Researcher: The target is DNA polymerase V from Enterobacterales, possibly just one domain of it. The site combines helices with neighbouring strands and loops.

Target sequence: MPRDYEIKGAFLQAISRDGRGRQVVTTGTFQRNLEAVNHIWTLQQCNQWIRREQNMFRELVTDGGENRTYALMNMGYVR

Starting nanobody: QVQLQESGGGLVQPGGSLRLSCAASGRIYSALSSSWFRQAPGKEREFVAVANYVLGITFYADSVQGRFTVSRDDAKNTVYLQMNSLKPEDTAVYYCAIRMRDSSGRLEQYWGQGTQVTVSA

This is the structural model for those sequences.
Amino acid sequence: MPRDYEIKGAFLQAISRDGRGRQVVTTGTFQRNLEAVNHIWTLQQCNQWIRREQNMFRELVTDGGENRTYALMNMGYVR
Amino acid sequence: QVQLQESGGGLVQPGGSLRLSCAASGRIYSALSSSWFRQAPGKEREFVAVANYVLGITFYADSVQGRFTVSRDDAKNTVYLQMNSLKPEDTAVYYCAIRMRDSSGRLEQYWGQGTQVTVSA
């Protein structure tokens, strides 16, 4: 039986900063981390999990491919 | 190039403790995360722990929660896994992994060679 906590672990291992200082994950890095613990997912499966389970991350740019970039959205007051 | 060396493994009785070390032998400017994995004979490699330094979050496998603690000593360029209340089921080879950017700015993951932990009465 797969260990569901390994999926979150793989996601947390994938969080980095981009050149603008945003906290980001790419689907490809998440996928590679899952492979390290024998979860062989497609990029589409990875994207579905991220959208369902990591609500604080939003997709930055879509180019039509499945290797996407998600950024942690900051919460602040609207002026 | 960064190379990682684990140490601190060995034979210990149930209920005992060990501290694993993961020392980098190359230049490390910033780690983004550090992780520990383990693999027992005849089993698939499994996740043990991650510390993500970008968000300041630690996260543990259910089977080790409350018994294992990750930490880092920045001055020594070393990551630790403190293992308390060890059980026979913790017997495995333990691997560390560190994610960081290389000198070209590419995001890379570096792996150690592993250290054996054996918990036996």

With residues numbered sequentially along each chain, how do the two meet?

Modeller: The nanobody's CDR2 covers target Leu12 and Ile15, CDR1 and CDR3 approach target Gln13 and Ser16, and the framework lies against the helices. All structures and outcomes here are computed, and await experimental testing.

Researcher: What happens with Leu55 to Val in CDR2, plus Gln109 to Val in CDR3?

Modeller: Predicted affinity falls sharply. In the parent, meaning the best design so far, Leu55 rests against target Ile15 and Gln23, while Gln109 grazes target Gln13 and Asn33. The variant cannot be placed reliably, and neither edit can be singled out.

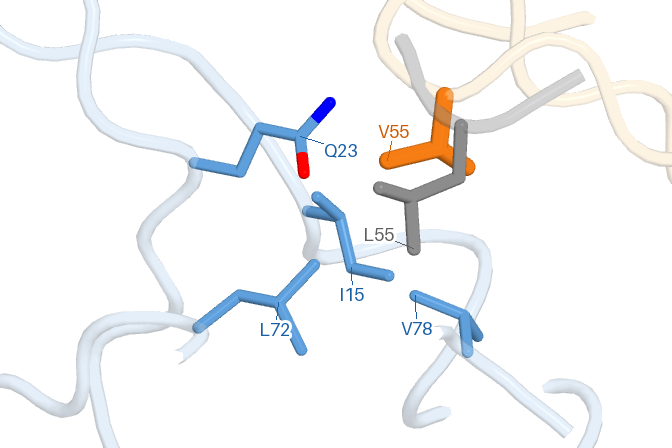
Leu55 to Val, with the old side chain gray, the new one orange, and target Ile15, Gln23, Leu72 and Val78 blue. These views use one predicted model apiece and draw its polar contacts as dashes; the text goes by what most predictions agree on, which may be fewer bonds.

Researcher: And Val54 to Trp, in CDR2?

Modeller: It scores far below the parent. Val54 nestles among target Ile15, Ser16, Arg17 and Gln23, its backbone hydrogen-bonding to the latter two. A bulky indole probably cannot fit without disrupting those bonds.

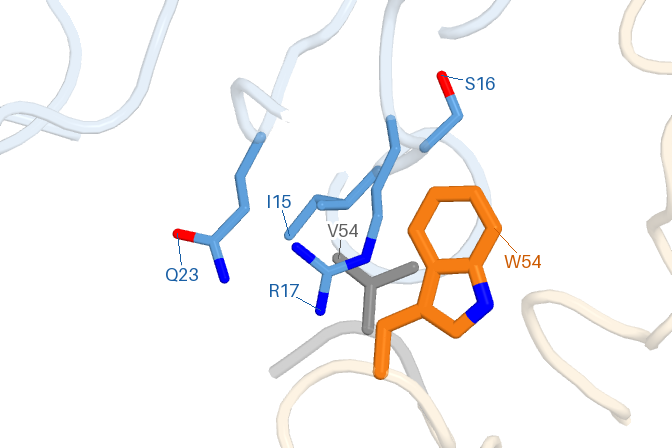
Val54 to Trp, overlaid on the parent's pose beside target Ile15, Ser16, Arg17 and Gln23.

Researcher: What about Phe59 to Gln, further along CDR2?

Modeller: The modelled interaction gets much weaker. The ring lies along a target helix, covering Tyr5, Lys8, Gly9 and Leu12. Flexible, polar glutamine is presumably a poor substitute for that flat hydrophobic face.

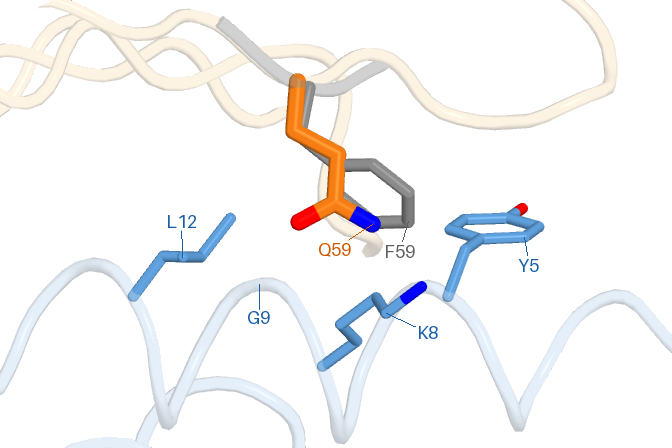
Phe59 to Gln beside target Tyr5, Lys8, Gly9 and Leu12.

Researcher: In CDR1, how does Ser35 to Gln fare?

Modeller: It is expected to hurt badly. Serine sits against target Gln13, where a longer side chain may lack room, though no dependable structure emerges to show this.

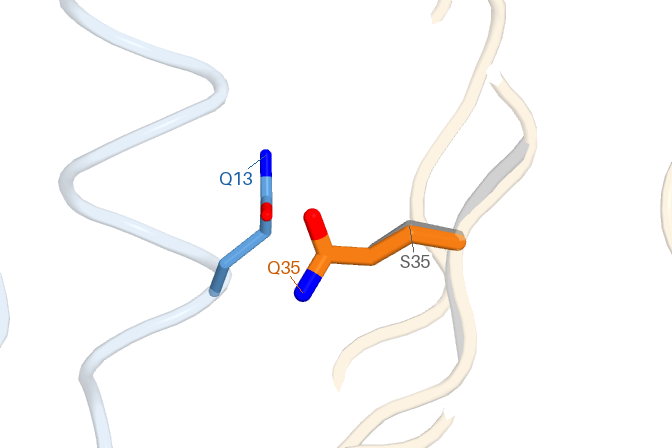
Ser35 to Gln, overlaid on the parent's pose near target Gln13.

Researcher: Suppose Ser33 to Thr in CDR1 accompanies Phe59 to Leu.

Modeller: That variant scores far below the parent. Ser33 only brushes target Gln13, whereas Phe59 covers the helix. Losing the ring is a plausible cause, but the pair leaves that unresolved.

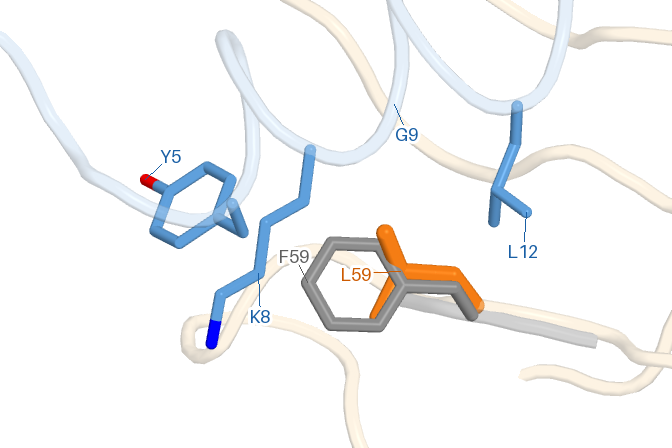
Phe59 to Leu with target Tyr5, Lys8, Gly9 and Leu12.

Researcher: What about Leu55 to Val with Arg99 to Asn, in CDR3?

Modeller: Predicted affinity rises, and this variant becomes the parent. Val55 still meets target Ile15 and Gln23 and adds Val78, which binder Ile57 now touches too. Asn99 gives up arginine's hydrogen bonds to target Asn33 and the Gln13 backbone.

Elsewhere, binder Arg101 gains a hydrogen bond to target Ser16, while binder Leu107 leaves Ser16 and bonds through its backbone to target Arg32. CDR3 may be resettling, but neither edit alone can take the credit.

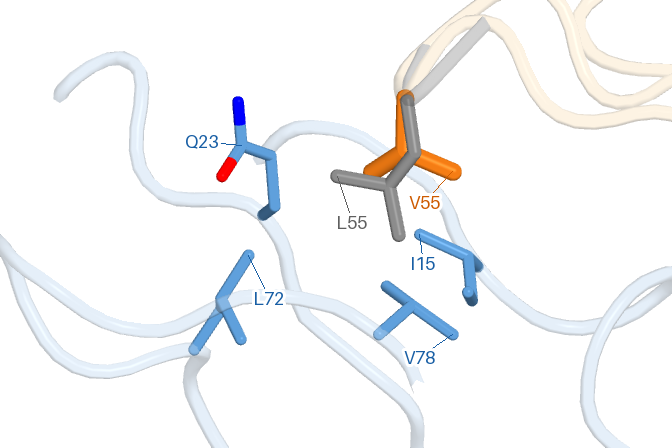
Leu55 to Val among target Ile15, Gln23, Leu72 and Val78.

Researcher: From there, Val55 to Glu with Arg101 to Gln, in CDR3?

Modeller: The modelled interaction weakens greatly. Glu55 only skims target Leu12, Ile15, Gln23 and Phe57, suggesting that this largely hydrophobic patch disfavors a charge. Gln101 keeps the hydrogen bond to the target's Arg17 backbone but loses the one to Ser16. Binder Asn52 and Val54 also lose their bonds to target Ile15 and Arg17, respectively.

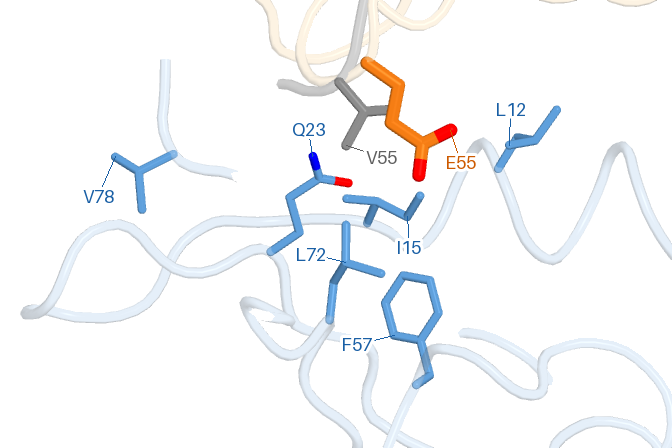
Val55 to Glu among target Leu12, Ile15, Gln23, Phe57 and Val78.

Researcher: How about Ser33 to Tyr with Phe59 to Glu?

Modeller: Together they are predicted to be very harmful. One adds bulk near target Gln13, and the other replaces the ring against target Leu12 with a carboxylate, which is costly to bury. Either could be responsible.

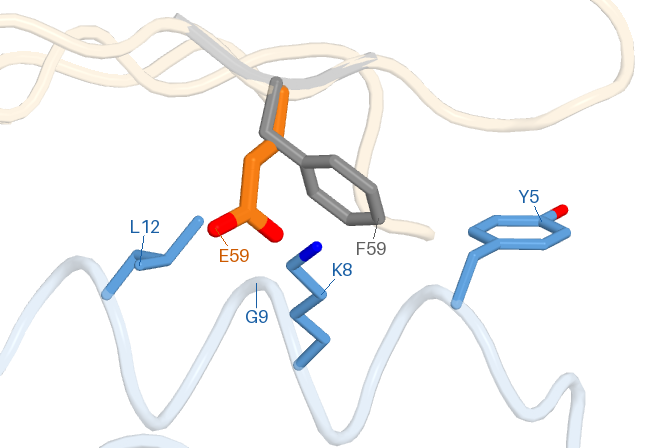
Phe59 to Glu, overlaid on the parent's pose beside target Tyr5, Lys8, Gly9 and Leu12.

Researcher: And Ser35 to Leu with Leu107 to Ile, in CDR3?

Modeller: Predicted affinity drops steeply. The parent's Leu107 leans on target Thr29 and bonds through its backbone to Arg32. Isoleucine branches nearer the backbone and might disturb this, or Leu35 might crowd target Gln13.

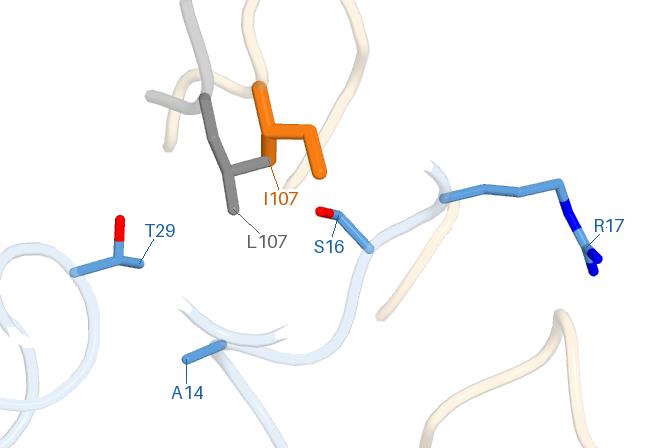
Leu107 to Ile, overlaid on the parent's pose near target Ala14, Ser16, Arg17 and Thr29.

Researcher: What does Phe59 to Ile do?

Modeller: It scores far below the parent, with no trustworthy placement on the target. Isoleucine is hydrophobic too, so the helix surface from target Tyr5 to Leu12 seems to select for shape as well.

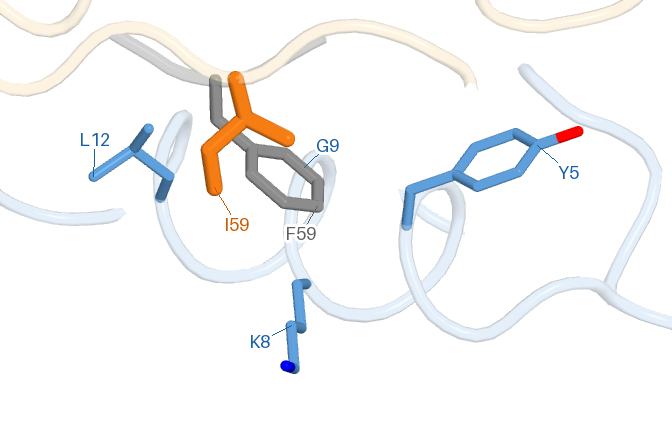
Phe59 to Ile beside target Tyr5, Lys8, Gly9 and Leu12.

Researcher: And Phe59 to Leu by itself?

Modeller: The modelled interaction gets weaker, though less drastically. Leu59 retains target Tyr5, Lys8 and Leu12 but loses Gly9. Glycine leaves a shallow hollow on a helix, which a ring probably fills better. New contacts from binder Arg45 to target Asn38 and binder Ile57 to target Leu12 do not compensate.

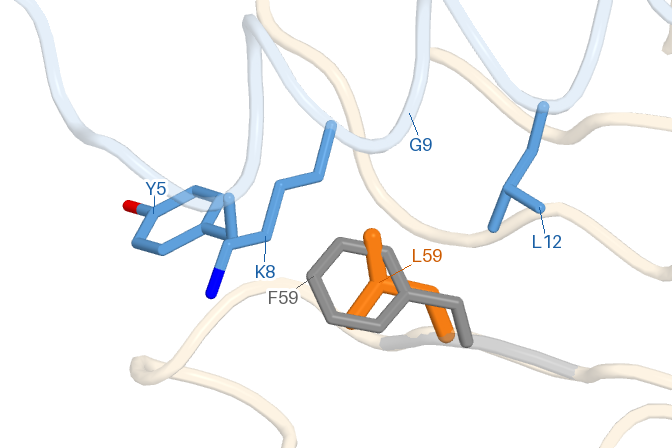
Phe59 to Leu alongside target Tyr5, Lys8, Gly9 and Leu12.

Researcher: What about Asn52 to Thr, in CDR2?

Modeller: It is expected to hurt severely. Asparagine's amide hydrogen-bonds to the target backbone at Leu12 and Ile15. Threonine's shorter reach and single hydroxyl probably cannot reproduce that bridge.

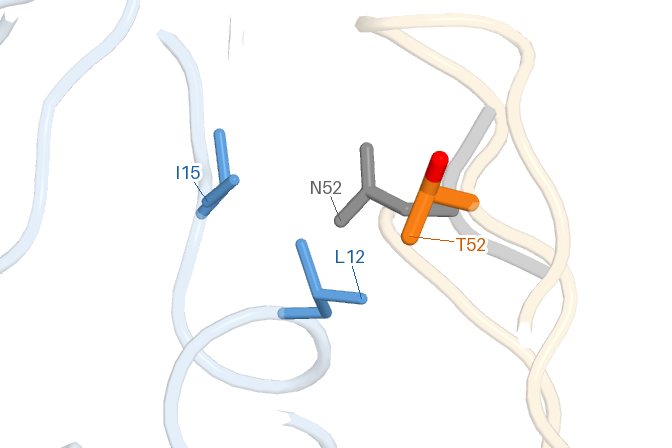
Asn52 to Thr, overlaid on the parent's pose near target Leu12 and Ile15.

Researcher: And Val50 to Ser, in the same loop?

Modeller: Predicted affinity falls a long way. Val50 fits against target Leu12 and Gln13, and small, polar serine would likely leave that space underfilled.

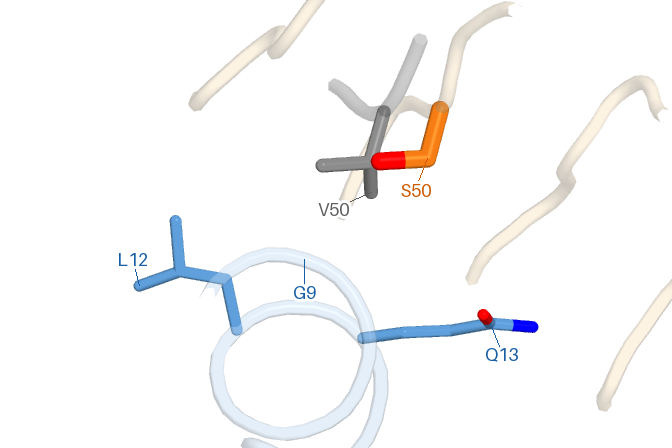
Val50 to Ser with target Gly9, Leu12 and Gln13.

Researcher: How does Ser35 to Asn compare with the parent?

Modeller: It scores far below. Asparagine is shorter than glutamine but still larger than serine, consistent with tight space beside target Gln13.

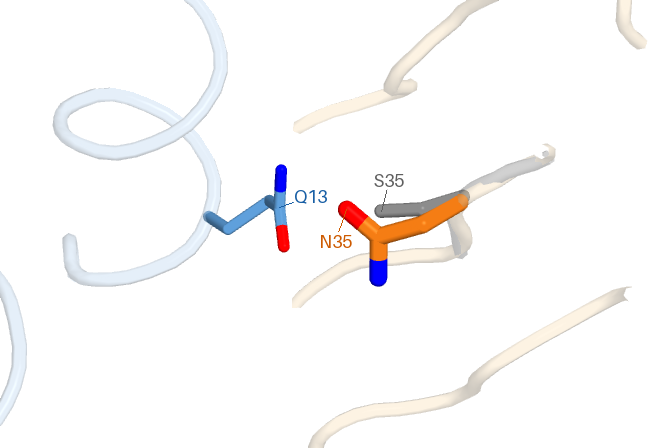
Ser35 to Asn, overlaid on the parent's pose beside target Gln13.

Researcher: What if Val55 to Glu comes with Glu108 to Gln, in CDR3?

Modeller: The pair is predicted to be strongly harmful. Glu108 hardly reaches target Arg32, while Val55 contacts target Ile15, Gln23 and Val78. Suspicion again falls on a charge in that patch, although Glu55 never appears alone.

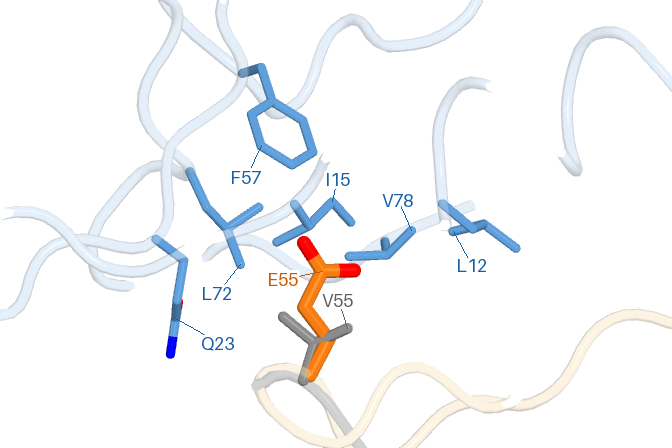
Val55 to Glu, overlaid on the parent's pose among target Ile15, Gln23, Phe57 and Val78.

Researcher: And Leu32 to Asp, in CDR1?

Modeller: The modelled interaction gets stronger, so the edit is carried forward. Leucine simply rests on target Ser16, whereas aspartate also hydrogen-bonds to it, plausibly a better match for a hydroxyl. Binder Ile57 gains contact with target Leu12 and binder Leu107 regains Ser16, while binder Val55 loses target Gln23.

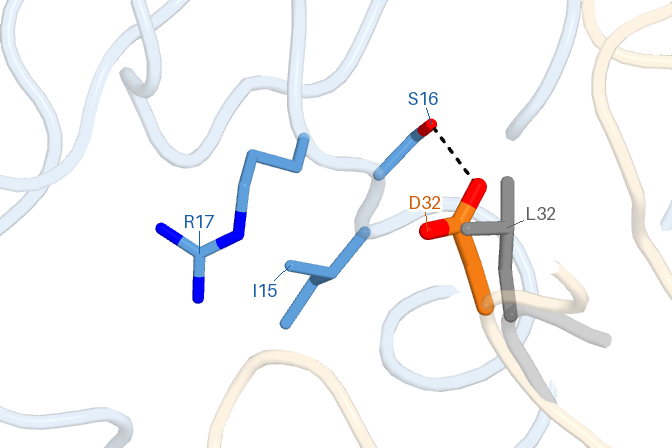
Leu32 to Asp beside target Ile15, Ser16 and Arg17.

Researcher: What about Asp32 to Ser with Ser35 to Asp?

Modeller: This variant scores far below the new parent. It removes the carboxylate bonded to target Ser16 and adds size and charge beside target Gln13. Without a reliable structure, contacts cannot say which matters more.

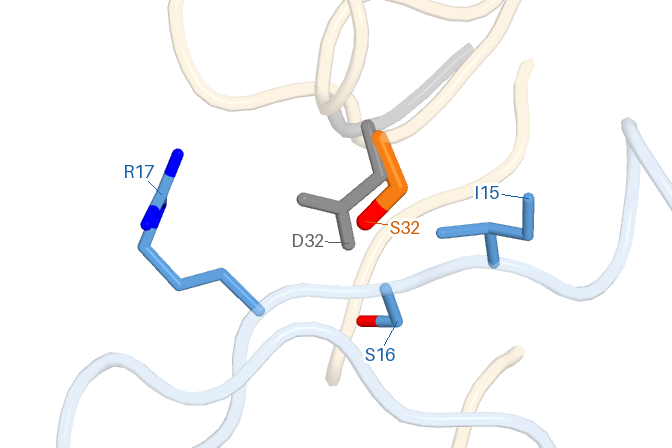
Asp32 to Ser, overlaid on the parent's pose near target Ile15, Ser16 and Arg17.

Researcher: How does Leu107 to Tyr fare?

Modeller: Predicted affinity is essentially unchanged, so the parent stays. Tyrosine keeps leucine's contacts with target Ala14, Ser16 and Arg32, reaches Ile15 and Thr29, and hydrogen-bonds to the backbone of Gln13 and Ile15. Binder Asp32 shifts its hydrogen bond from target Ser16 to the Arg17 backbone. The contacts do not explain why nothing is gained.

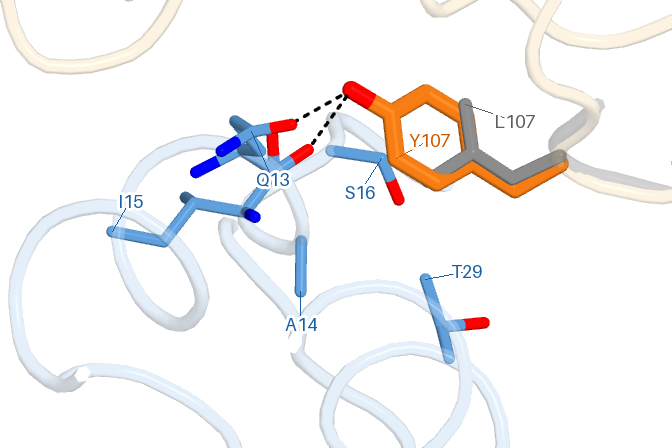
Leu107 to Tyr among target Gln13, Ala14, Ile15, Ser16 and Thr29.

Researcher: Which design is best overall?

Modeller: The one carrying Leu32 to Asp, Leu55 to Val and Arg99 to Asn. It scores far above the start, and its interface is confidently predicted.

Final sequence: QVQLQESGGGLVQPGGSLRLSCAASGRIYSADSSSWFRQAPGKEREFVAVANYVVGITFYADSVQGRFTVSRDDAKNTVYLQMNSLKPEDTAVYYCAINMRDSSGRLEQYWGQGTQVTVSA

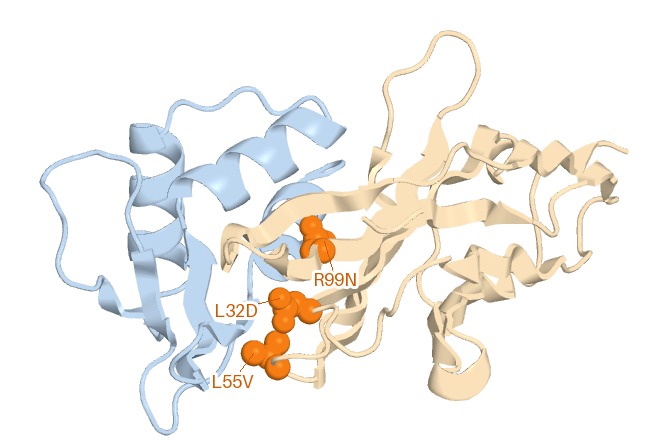
The final complex, with the target pale blue, the binder pale orange and the changed side chains as orange spheres.

Researcher: So what does this target want from a binder?

Modeller: The predictions favor a closely fitted CDR2: an aromatic ring at binder position 59 over target Gly9, compact hydrophobic residues at binder positions 50, 54 and probably 55, and Asn52's amide bridging the target backbone. In CDR1, they favor a small serine at 35 and a hydrogen-bonding aspartate at 32, facing target Ser16. CDR3 position 107 accepts leucine or tyrosine, and Arg99's hydrogen bonds appear dispensable, at least alongside Val55. Framework contacts, including Phe47 on the helix and Glu46's salt bridge to target Arg3, persist but are untested.

The predictions argue against replacing binder Phe59, enlarging positions 35 or 54, shortening Asn52, making 50 small and polar and, less certainly, putting a negative charge at 55.